# Designing a minibinder against 7,8-dihydroneopterin aldolase

The target was 7,8-dihydroneopterin aldolase from a Flavobacteriales bacterium.

Target sequence: MGKVTVERVRNFEYHGCMPVEEKVGTWFETTVSVEGDLSKAAASDNIHDAINYVDLTDIVNEQMAIRSNLIEHVAQRIIDTIRAKYPELTSIAVSVKKLNAPVKGEVGSVGVEMEWIKS

Starting binder sequence: MVRVRVDPRDAEDIYDHFYPSAKHKGWTLEFDRVNDIFYLDDEGADAFIELLKYNEVDFEELN

All structures and binding outcomes below were computed from modelled complexes, not measured.

## Trial 1: His24Phe/Lys25Ile/Leu51Lys

Modelling His24Phe/Lys25Ile/Leu51Lys suggested poorer binding than the starting design, which remained the baseline. The mutations made two polar sites on binder helix 1 hydrophobic and put a charge on helix 2. Neither design could be placed reliably on the target, so contacts could not explain the decline.

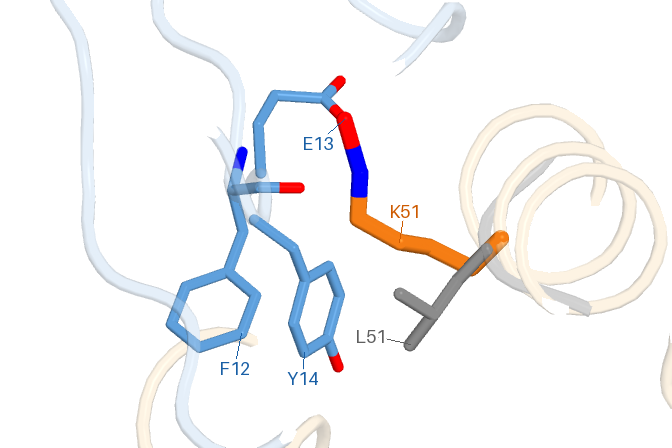
Leu51Lys with target Phe12, Glu13 and Tyr14, the old binder overlaid on the new pose (old side chain gray, new one orange, target residues blue). These views use one predicted model apiece and draw its polar contacts as dashes; the text follows the consensus of the predictions, so the two can differ.

## Trial 2: Phe18Gln/Tyr54Leu

The Phe18Gln/Tyr54Leu change was predicted to hurt binding and was dropped. It removed an aromatic ring from each of binder helices 1 and 2. The binding mode stayed uncertain, leaving no structural explanation.

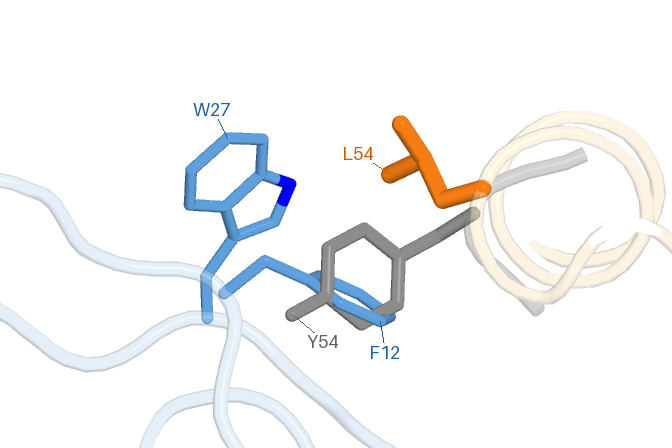
Tyr54Leu with target Phe12 and Trp27, the old binder overlaid on the new pose.

## Trial 3: Phe18Ile

When Phe18Ile was introduced into the baseline, predicted binding was essentially unchanged. The branched side chain, on binder helix 1, rested against target Val24, whereas the baseline had no dependable placement. This was a reasonable hydrophobic pairing, but it brought no clear advantage and was not kept.

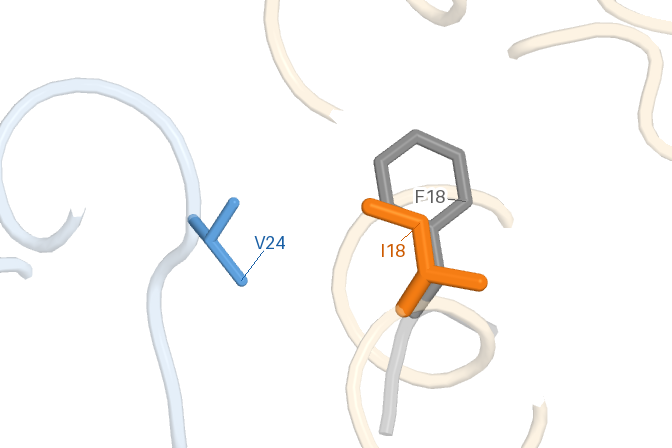
Phe18Ile shown with target Val24.

## Trial 4: Pro20Ser/Tyr54Leu/Glu56Pro

Here Pro20Ser/Tyr54Leu/Glu56Pro lowered predicted binding, and the starting design stayed in place. The binder lost a proline from helix 1 and an aromatic ring from helix 2, and gained a proline in the following loop. With no trustworthy arrangement of the complex, the cause remained open.

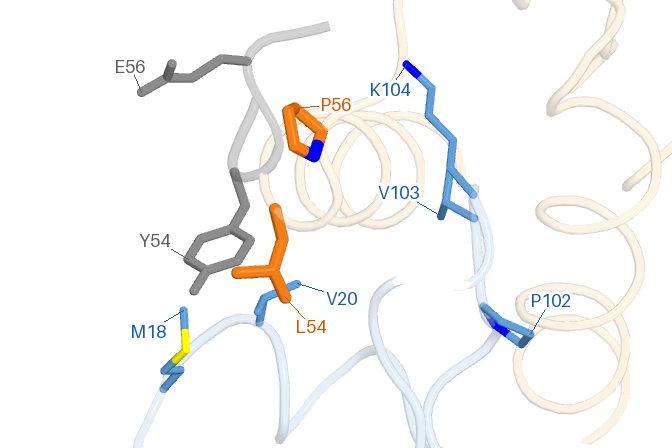
Tyr54Leu/Glu56Pro with target Met18, Val20, Pro102, Val103 and Lys104.

## Trial 5: Pro20Ile/Trp27Tyr

The computed verdict on Pro20Ile/Trp27Tyr was improved binding, and both mutations entered the baseline. The binder now took up a defined position. Its Ile20, on helix 1, packed against target Phe12 and Trp27, while its loop residue Tyr27 only grazed target Lys23.

Isoleucine offered those aromatic rings a hydrophobic partner, and removing proline may have steadied the helix. The contacts pointed toward position 20, but neither mutation was tested alone.

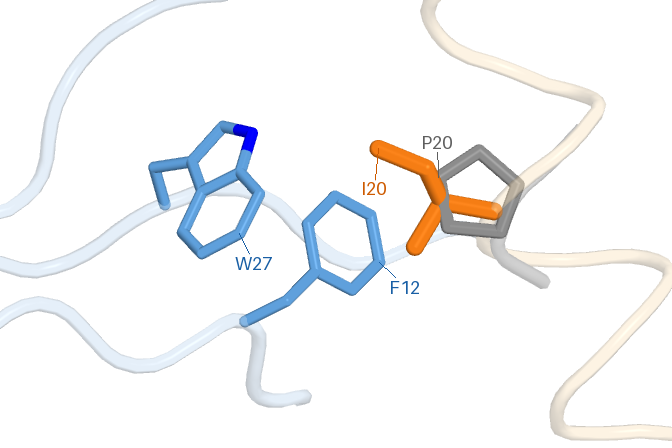
Pro20Ile with target Phe12 and Trp27, the old binder overlaid on the new pose.

## Trial 6: Ile20Leu/Leu51Ile

Evaluation of Ile20Leu/Leu51Ile predicted much poorer binding, so the pair was discarded. Binder Ile20 had lain against target Phe12 and Trp27, and binder Leu51, on helix 2, against target Val20 and Val24. The variant no longer docked convincingly. Because both swaps preserved size and hydrophobicity, side-chain branching probably mattered at one or both sites.

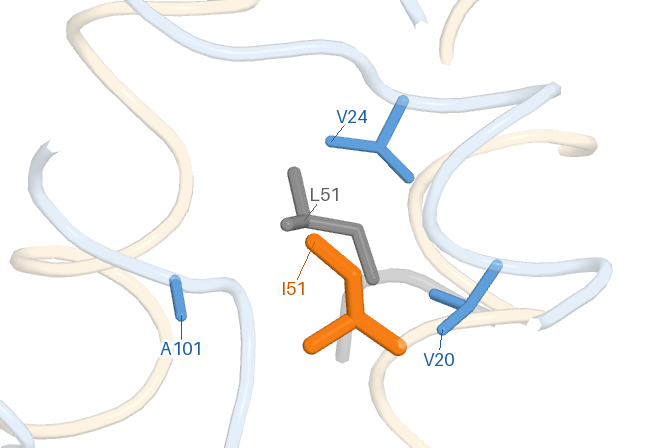
Leu51Ile with target Val20, Val24 and Ala101.

## Trial 7: His24Lys

The His24Lys change helped predicted binding and was carried forward. On binder helix 1, histidine had packed against target Phe12 and hydrogen-bonded to target Tyr14. Lysine kept the Phe12 packing, hydrogen-bonded to that residue's backbone and formed a salt bridge with target Glu13.

Its long, flexible chain and positive tip seemed well suited to an aromatic ring beside an acid. Elsewhere, binder Ser21 gained a hydrogen bond to target Tyr14, and binder Asn55 gained packing against target Lys104.

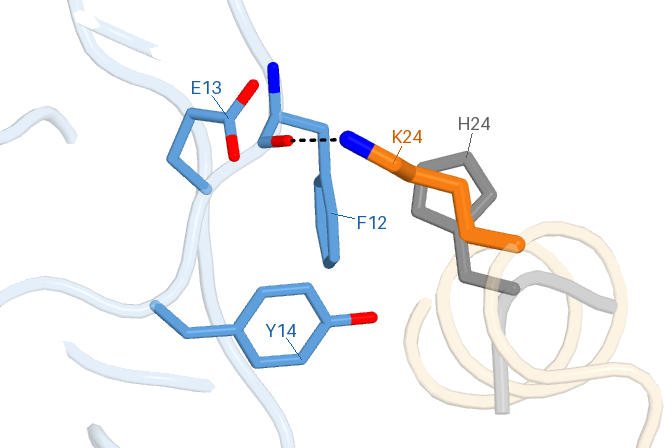
His24Lys with target Phe12, Glu13 and Tyr14.

## Trial 8: Ser21Ala/Glu50Ile/Leu51Ile

When Ser21Ala/Glu50Ile/Leu51Ile was introduced, modelled binding weakened greatly, and the baseline stood. On binder helix 1, Ala21 kept serine's packing but lost its hydrogen bonds to target Tyr14 and the Val24 backbone. On helix 2, Ile50 packed more broadly, but target Lys23 lost its salt bridges to binder positions 46 and 50. Binder Ile51 retained target Val24 and lost Pro102. Added hydrophobic contact apparently did not compensate, though no single mutation could be blamed.

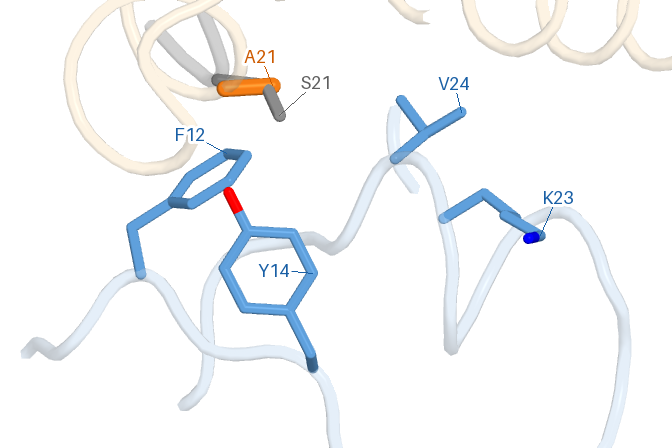
Ser21Ala with target Phe12, Tyr14, Lys23 and Val24.

## Trial 9: Glu50Gln

Here Glu50Gln lowered computed binding and was not retained. The glutamate on binder helix 2 had packed against target Lys23 and formed a salt bridge with it. Neutral glutamine instead hydrogen-bonded to the backbone of target Val20. Although new contacts appeared elsewhere, binder Leu51 lost target Pro102, and binder Asn55 lost target Lys104. The cost could have come from the missing charge or from this wider rearrangement.

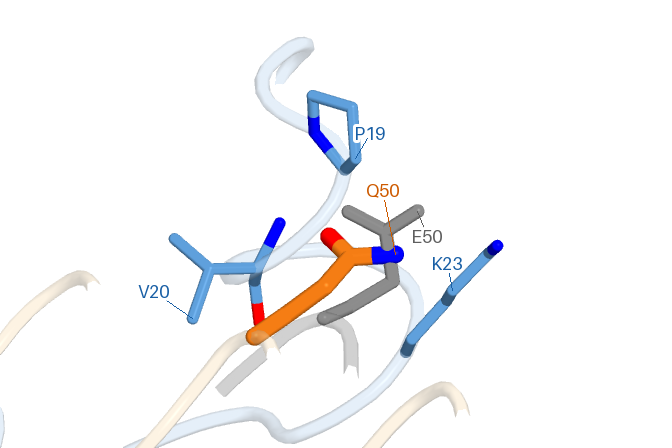
Glu50Gln with target Pro19, Val20 and Lys23.

## Trial 10: Phe18Tyr/Lys25Asp/Glu50Phe

The verdict on Phe18Tyr/Lys25Asp/Glu50Phe was sharply reduced predicted binding, and the set was rejected. Binder Phe18 had brushed target Val24, binder Lys25 had lain against target Tyr14, and binder Glu50 had paired with target Lys23. Afterward, no reliable binding mode emerged. Charge reversal, a lost salt bridge and added bulk were all possible causes.

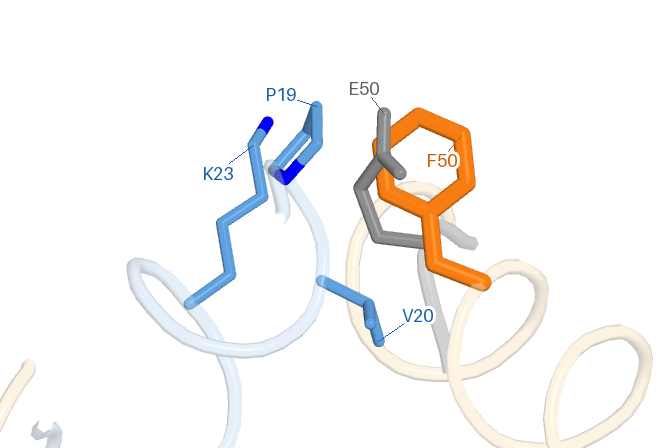
Glu50Phe with target Pro19, Val20 and Lys23.

## Trial 11: Asp13Ile/Lys25Phe

Modelling Asp13Ile/Lys25Phe suggested about the same binding, so neither helix 1 mutation was adopted. Binder Ile13 packed against target Pro102 and Val103, where aspartate had only skimmed Val103. Binder Phe25 took over lysine's contact with target Tyr14. Meanwhile, binder Lys24 lost its bonds to target Glu13 and the Phe12 backbone, so gains and losses may have cancelled.

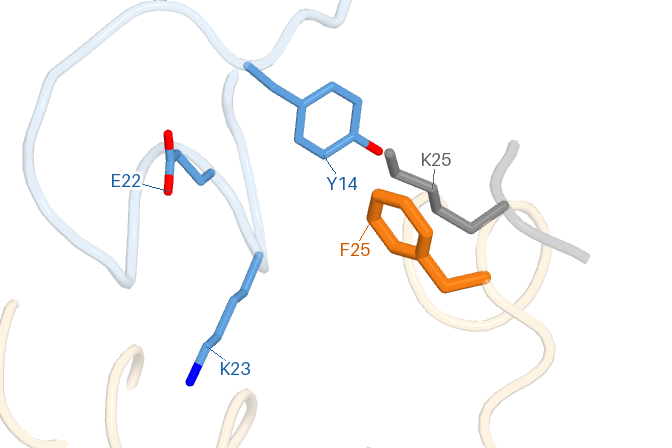
Lys25Phe with target Tyr14, Glu22 and Lys23.

## Trial 12: Tyr27Trp/Leu51Gln

The Tyr27Trp/Leu51Gln change was predicted to hurt binding severely and was set aside. Either ring at binder loop position 27 made only marginal contact with target Lys23. On helix 2, Gln51 kept target Val24 but lost Pro102, and elsewhere binder His17 lost its hold on target Gly25 and Thr26. A polar amide probably suited the nonpolar patch less well than leucine, although restoring tryptophan could also have contributed.

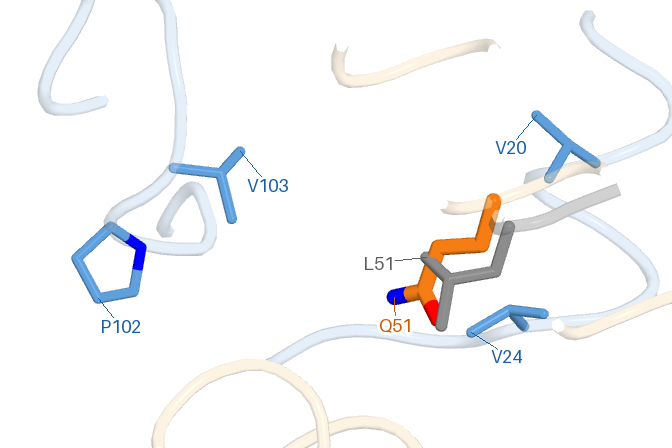
Leu51Gln with target Val20, Val24, Pro102 and Val103.

## Trial 13: His17Asp/Ala47Tyr

With His17Asp/Ala47Tyr introduced, predicted binding was far weaker, and the baseline was kept. His17, on binder helix 1, had nestled among target Phe12, Thr26, Pro102 and Val103 while hydrogen-bonding to the Gly25 backbone. Ala47, on binder helix 2, had sat against target Lys23. The variant's placement was uncertain. Burying a carboxylate or forcing a large ring into alanine's space could each have been disruptive.

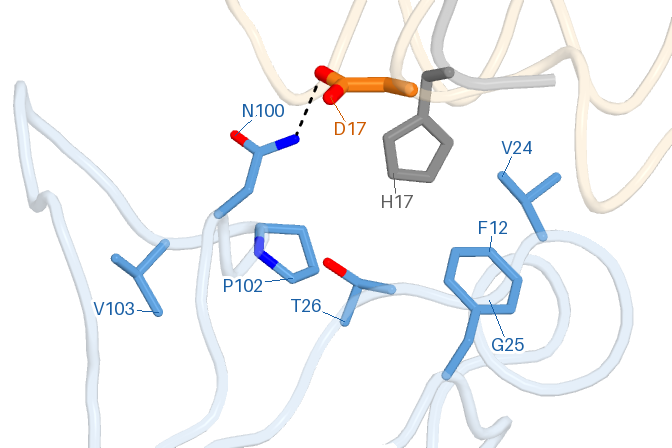
His17Asp with target Phe12, Val24, Gly25, Thr26, Asn100, Pro102 and Val103.

## Trial 14: Leu52Ala/Asn55His

Here Leu52Ala/Asn55His raised predicted binding and gave a new baseline. Both sites lay on binder helix 2, but position 52 made no consistent target contact before or after. Asn55 had hydrogen-bonded to the backbones of target Pro102 and Lys104 and packed against Val103 and Lys104. His55 packed against target Ala101 and Val103 and hydrogen-bonded to Glu106.

A ring able to both pack and donate a hydrogen bond plausibly suited this target loop, though its effect was not isolated. Binder Tyr27 also gained a hydrogen bond to the backbone of target Lys23. Binder Glu50 lost its salt bridge to that lysine, suggesting the bridge was dispensable here.

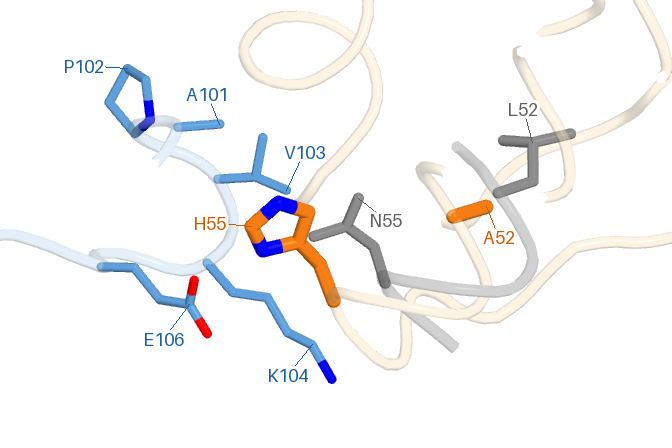
Leu52Ala/Asn55His with target Ala101, Pro102, Val103, Lys104 and Glu106.

## Trial 15: Asp10Leu

The computed verdict on Asp10Leu was essentially unchanged binding, so aspartate stayed. Both side chains at this binder loop position leaned against target Lys104, suggesting that the negative charge was not essential. Contacts shifted both ways elsewhere: for example, binder Ile14 reached target Val103, while binder Asp46 lost its salt bridge with target Lys23.

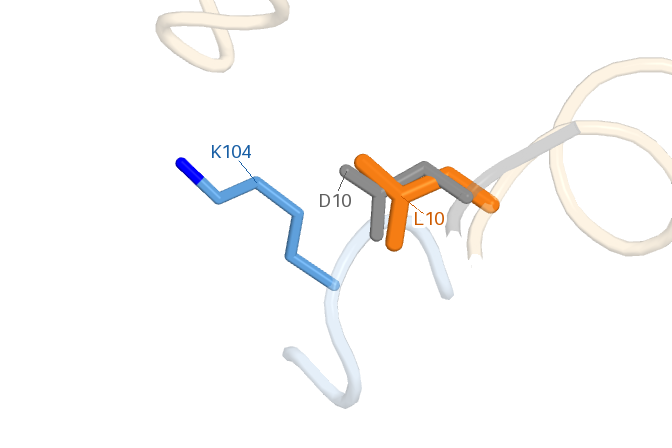
Asp10Leu shown with target Lys104.

## Trial 16: Ser21Gly/Val34Arg/Phe48Leu

Modelling Ser21Gly/Val34Arg/Phe48Leu suggested better binding, and all three mutations joined the baseline. On binder helix 1, Gly21 gave up serine's contacts with target Phe12 and Val24 but hydrogen-bonded to target Tyr14 through its own backbone. Binder Asp13 and Ile14 gained packing against target Val103.

Removing the side chain may have let the helix settle more snugly. Binder positions 34, in a loop, and 48, on helix 2, had no persistent target contact in either form, but could have acted through the fold.

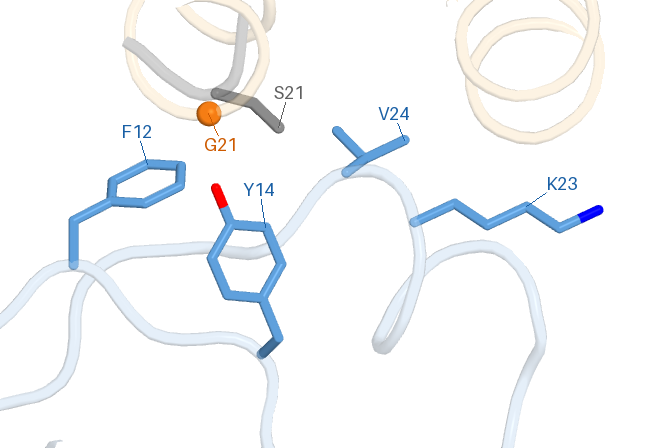
Ser21Gly with target Phe12, Tyr14, Lys23 and Val24.

## Trial 17: Gly21Asp

The Gly21Asp change badly hurt predicted binding, and glycine was retained. Where glycine had offered only a backbone bond, aspartate packed against target Phe12, Tyr14 and Val24 and hydrogen-bonded to Tyr14 and the Gly25 backbone. However, binder Phe18 lost target Val24, and binder Tyr27 and Ala47 lost their contacts with target Lys23. Crowding and the cost of burying a charge probably outweighed the richer local contacts.

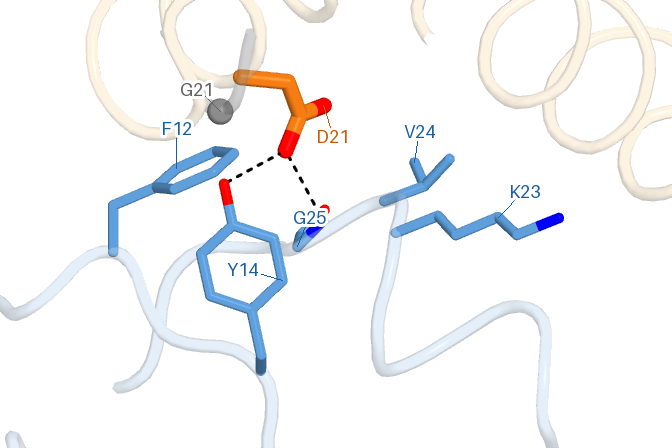
Gly21Asp with target Phe12, Tyr14, Lys23, Val24 and Gly25.

## Trial 18: Ala47Ser/Leu51Phe

When Ala47Ser/Leu51Phe was introduced into the baseline, computed binding fell steeply, and both helix 2 mutations were dropped. Binder Ser47 hardly reached target Lys23 and Val24, whereas alanine had packed against Lys23. Binder Phe51 kept target Val24 but exchanged Val20 for Ala101 and Val103. The larger ring or the added hydroxyl may have unsettled the fit, and a restored salt bridge between binder Glu50 and target Lys23 did not rescue it.

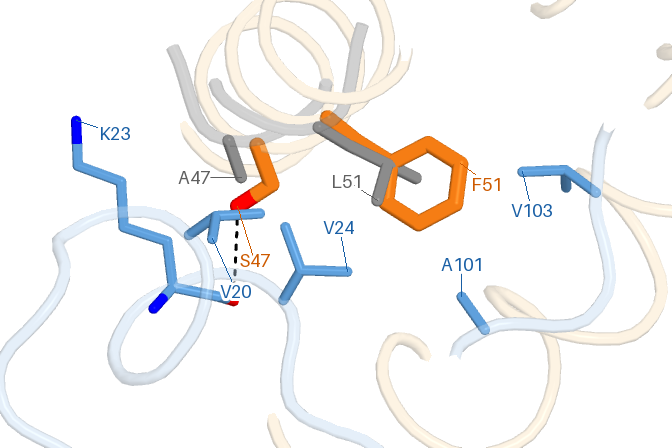
Ala47Ser/Leu51Phe with target Val20, Lys23, Val24, Ala101 and Val103.

## Trial 19: Lys24Phe/Lys25Trp

Here Lys24Phe/Lys25Trp greatly lowered predicted binding and was rejected. On binder helix 1, Lys24 had bonded to target Glu13 and the Phe12 backbone, and Lys25 to the backbone of target Glu22. Both had packed against target Tyr14. With the aromatic pair, the binder found no well-defined position. Since Phe25 had been tolerated alongside Ile13, the likelier causes were the loss of Lys24 or the bulk of Trp25.

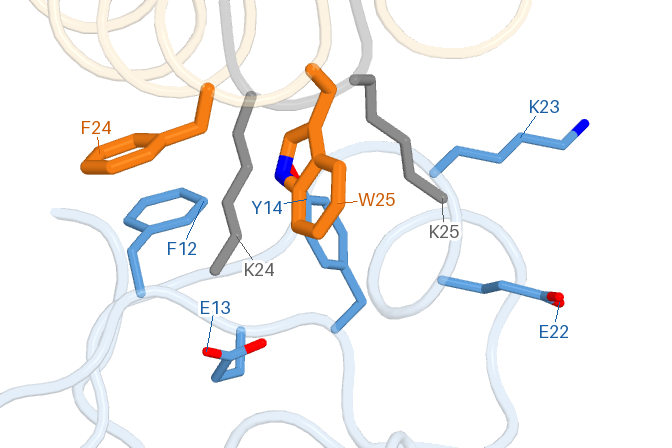
Lys24Phe/Lys25Trp with target Phe12, Glu13, Tyr14, Glu22 and Lys23, the variant overlaid on the earlier design's pose.

## The final design

The best design came from trial 16 and carried Pro20Ile/Ser21Gly/His24Lys/Trp27Tyr/Val34Arg/Phe48Leu/Leu52Ala/Asn55His. It was predicted to bind far better than the start, with a confidently modelled interface.

Final binder sequence: MVRVRVDPRDAEDIYDHFYIGAKKKGYTLEFDRRNDIFYLDDEGADALIELAKYHEVDFEELN

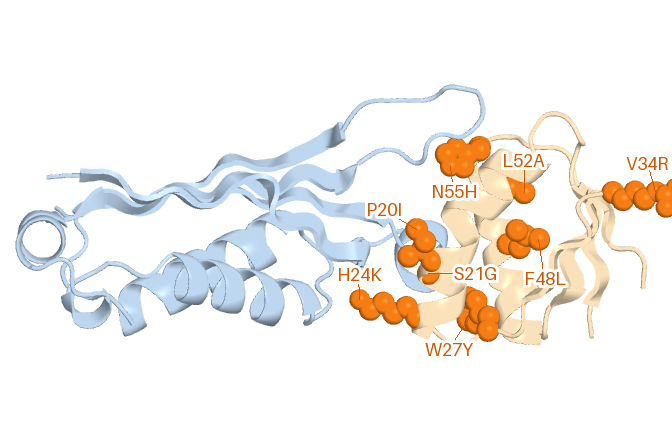
The whole final complex, with the target pale blue, the binder pale orange and side chains that differ from the start as orange spheres.

## What the predictions favored

On binder helix 1, the predictions favored Ile20 against target Phe12 and Trp27, a minimal residue at 21 beside target Tyr14, and a long, positive side chain at 24 reaching target Glu13. Single mutations supported lysine over histidine at 24 and glycine over aspartate at 21. Binder His17 supplied a polar ring that packed against target Phe12, Thr26 and Ala101 and bonded to the Gly25 backbone.

On binder helix 2, they favored small Ala47 against target Lys23, Leu51 against target Val20 and Val24, and His55 against target Val103 and Glu106. Glutamate was preferred to glutamine at binder position 50, although it ended up against target Pro19 and Val20 without a salt bridge. Binder Asp46 and loop residue Tyr27 gave target Lys23 its polar partners, while binder Tyr54 covered target Met18 and Val20.

The binder changes to avoid, by these predictions, were aspartate at 17 or 21, paired aromatics at 24 and 25, larger residues at 47, and the replacements tried for Leu51. Most of these were tested only in combination, so individual blame remained uncertain. Overall, the models favored closely fitted side chains with well-placed polar groups over simply adding hydrophobic surface.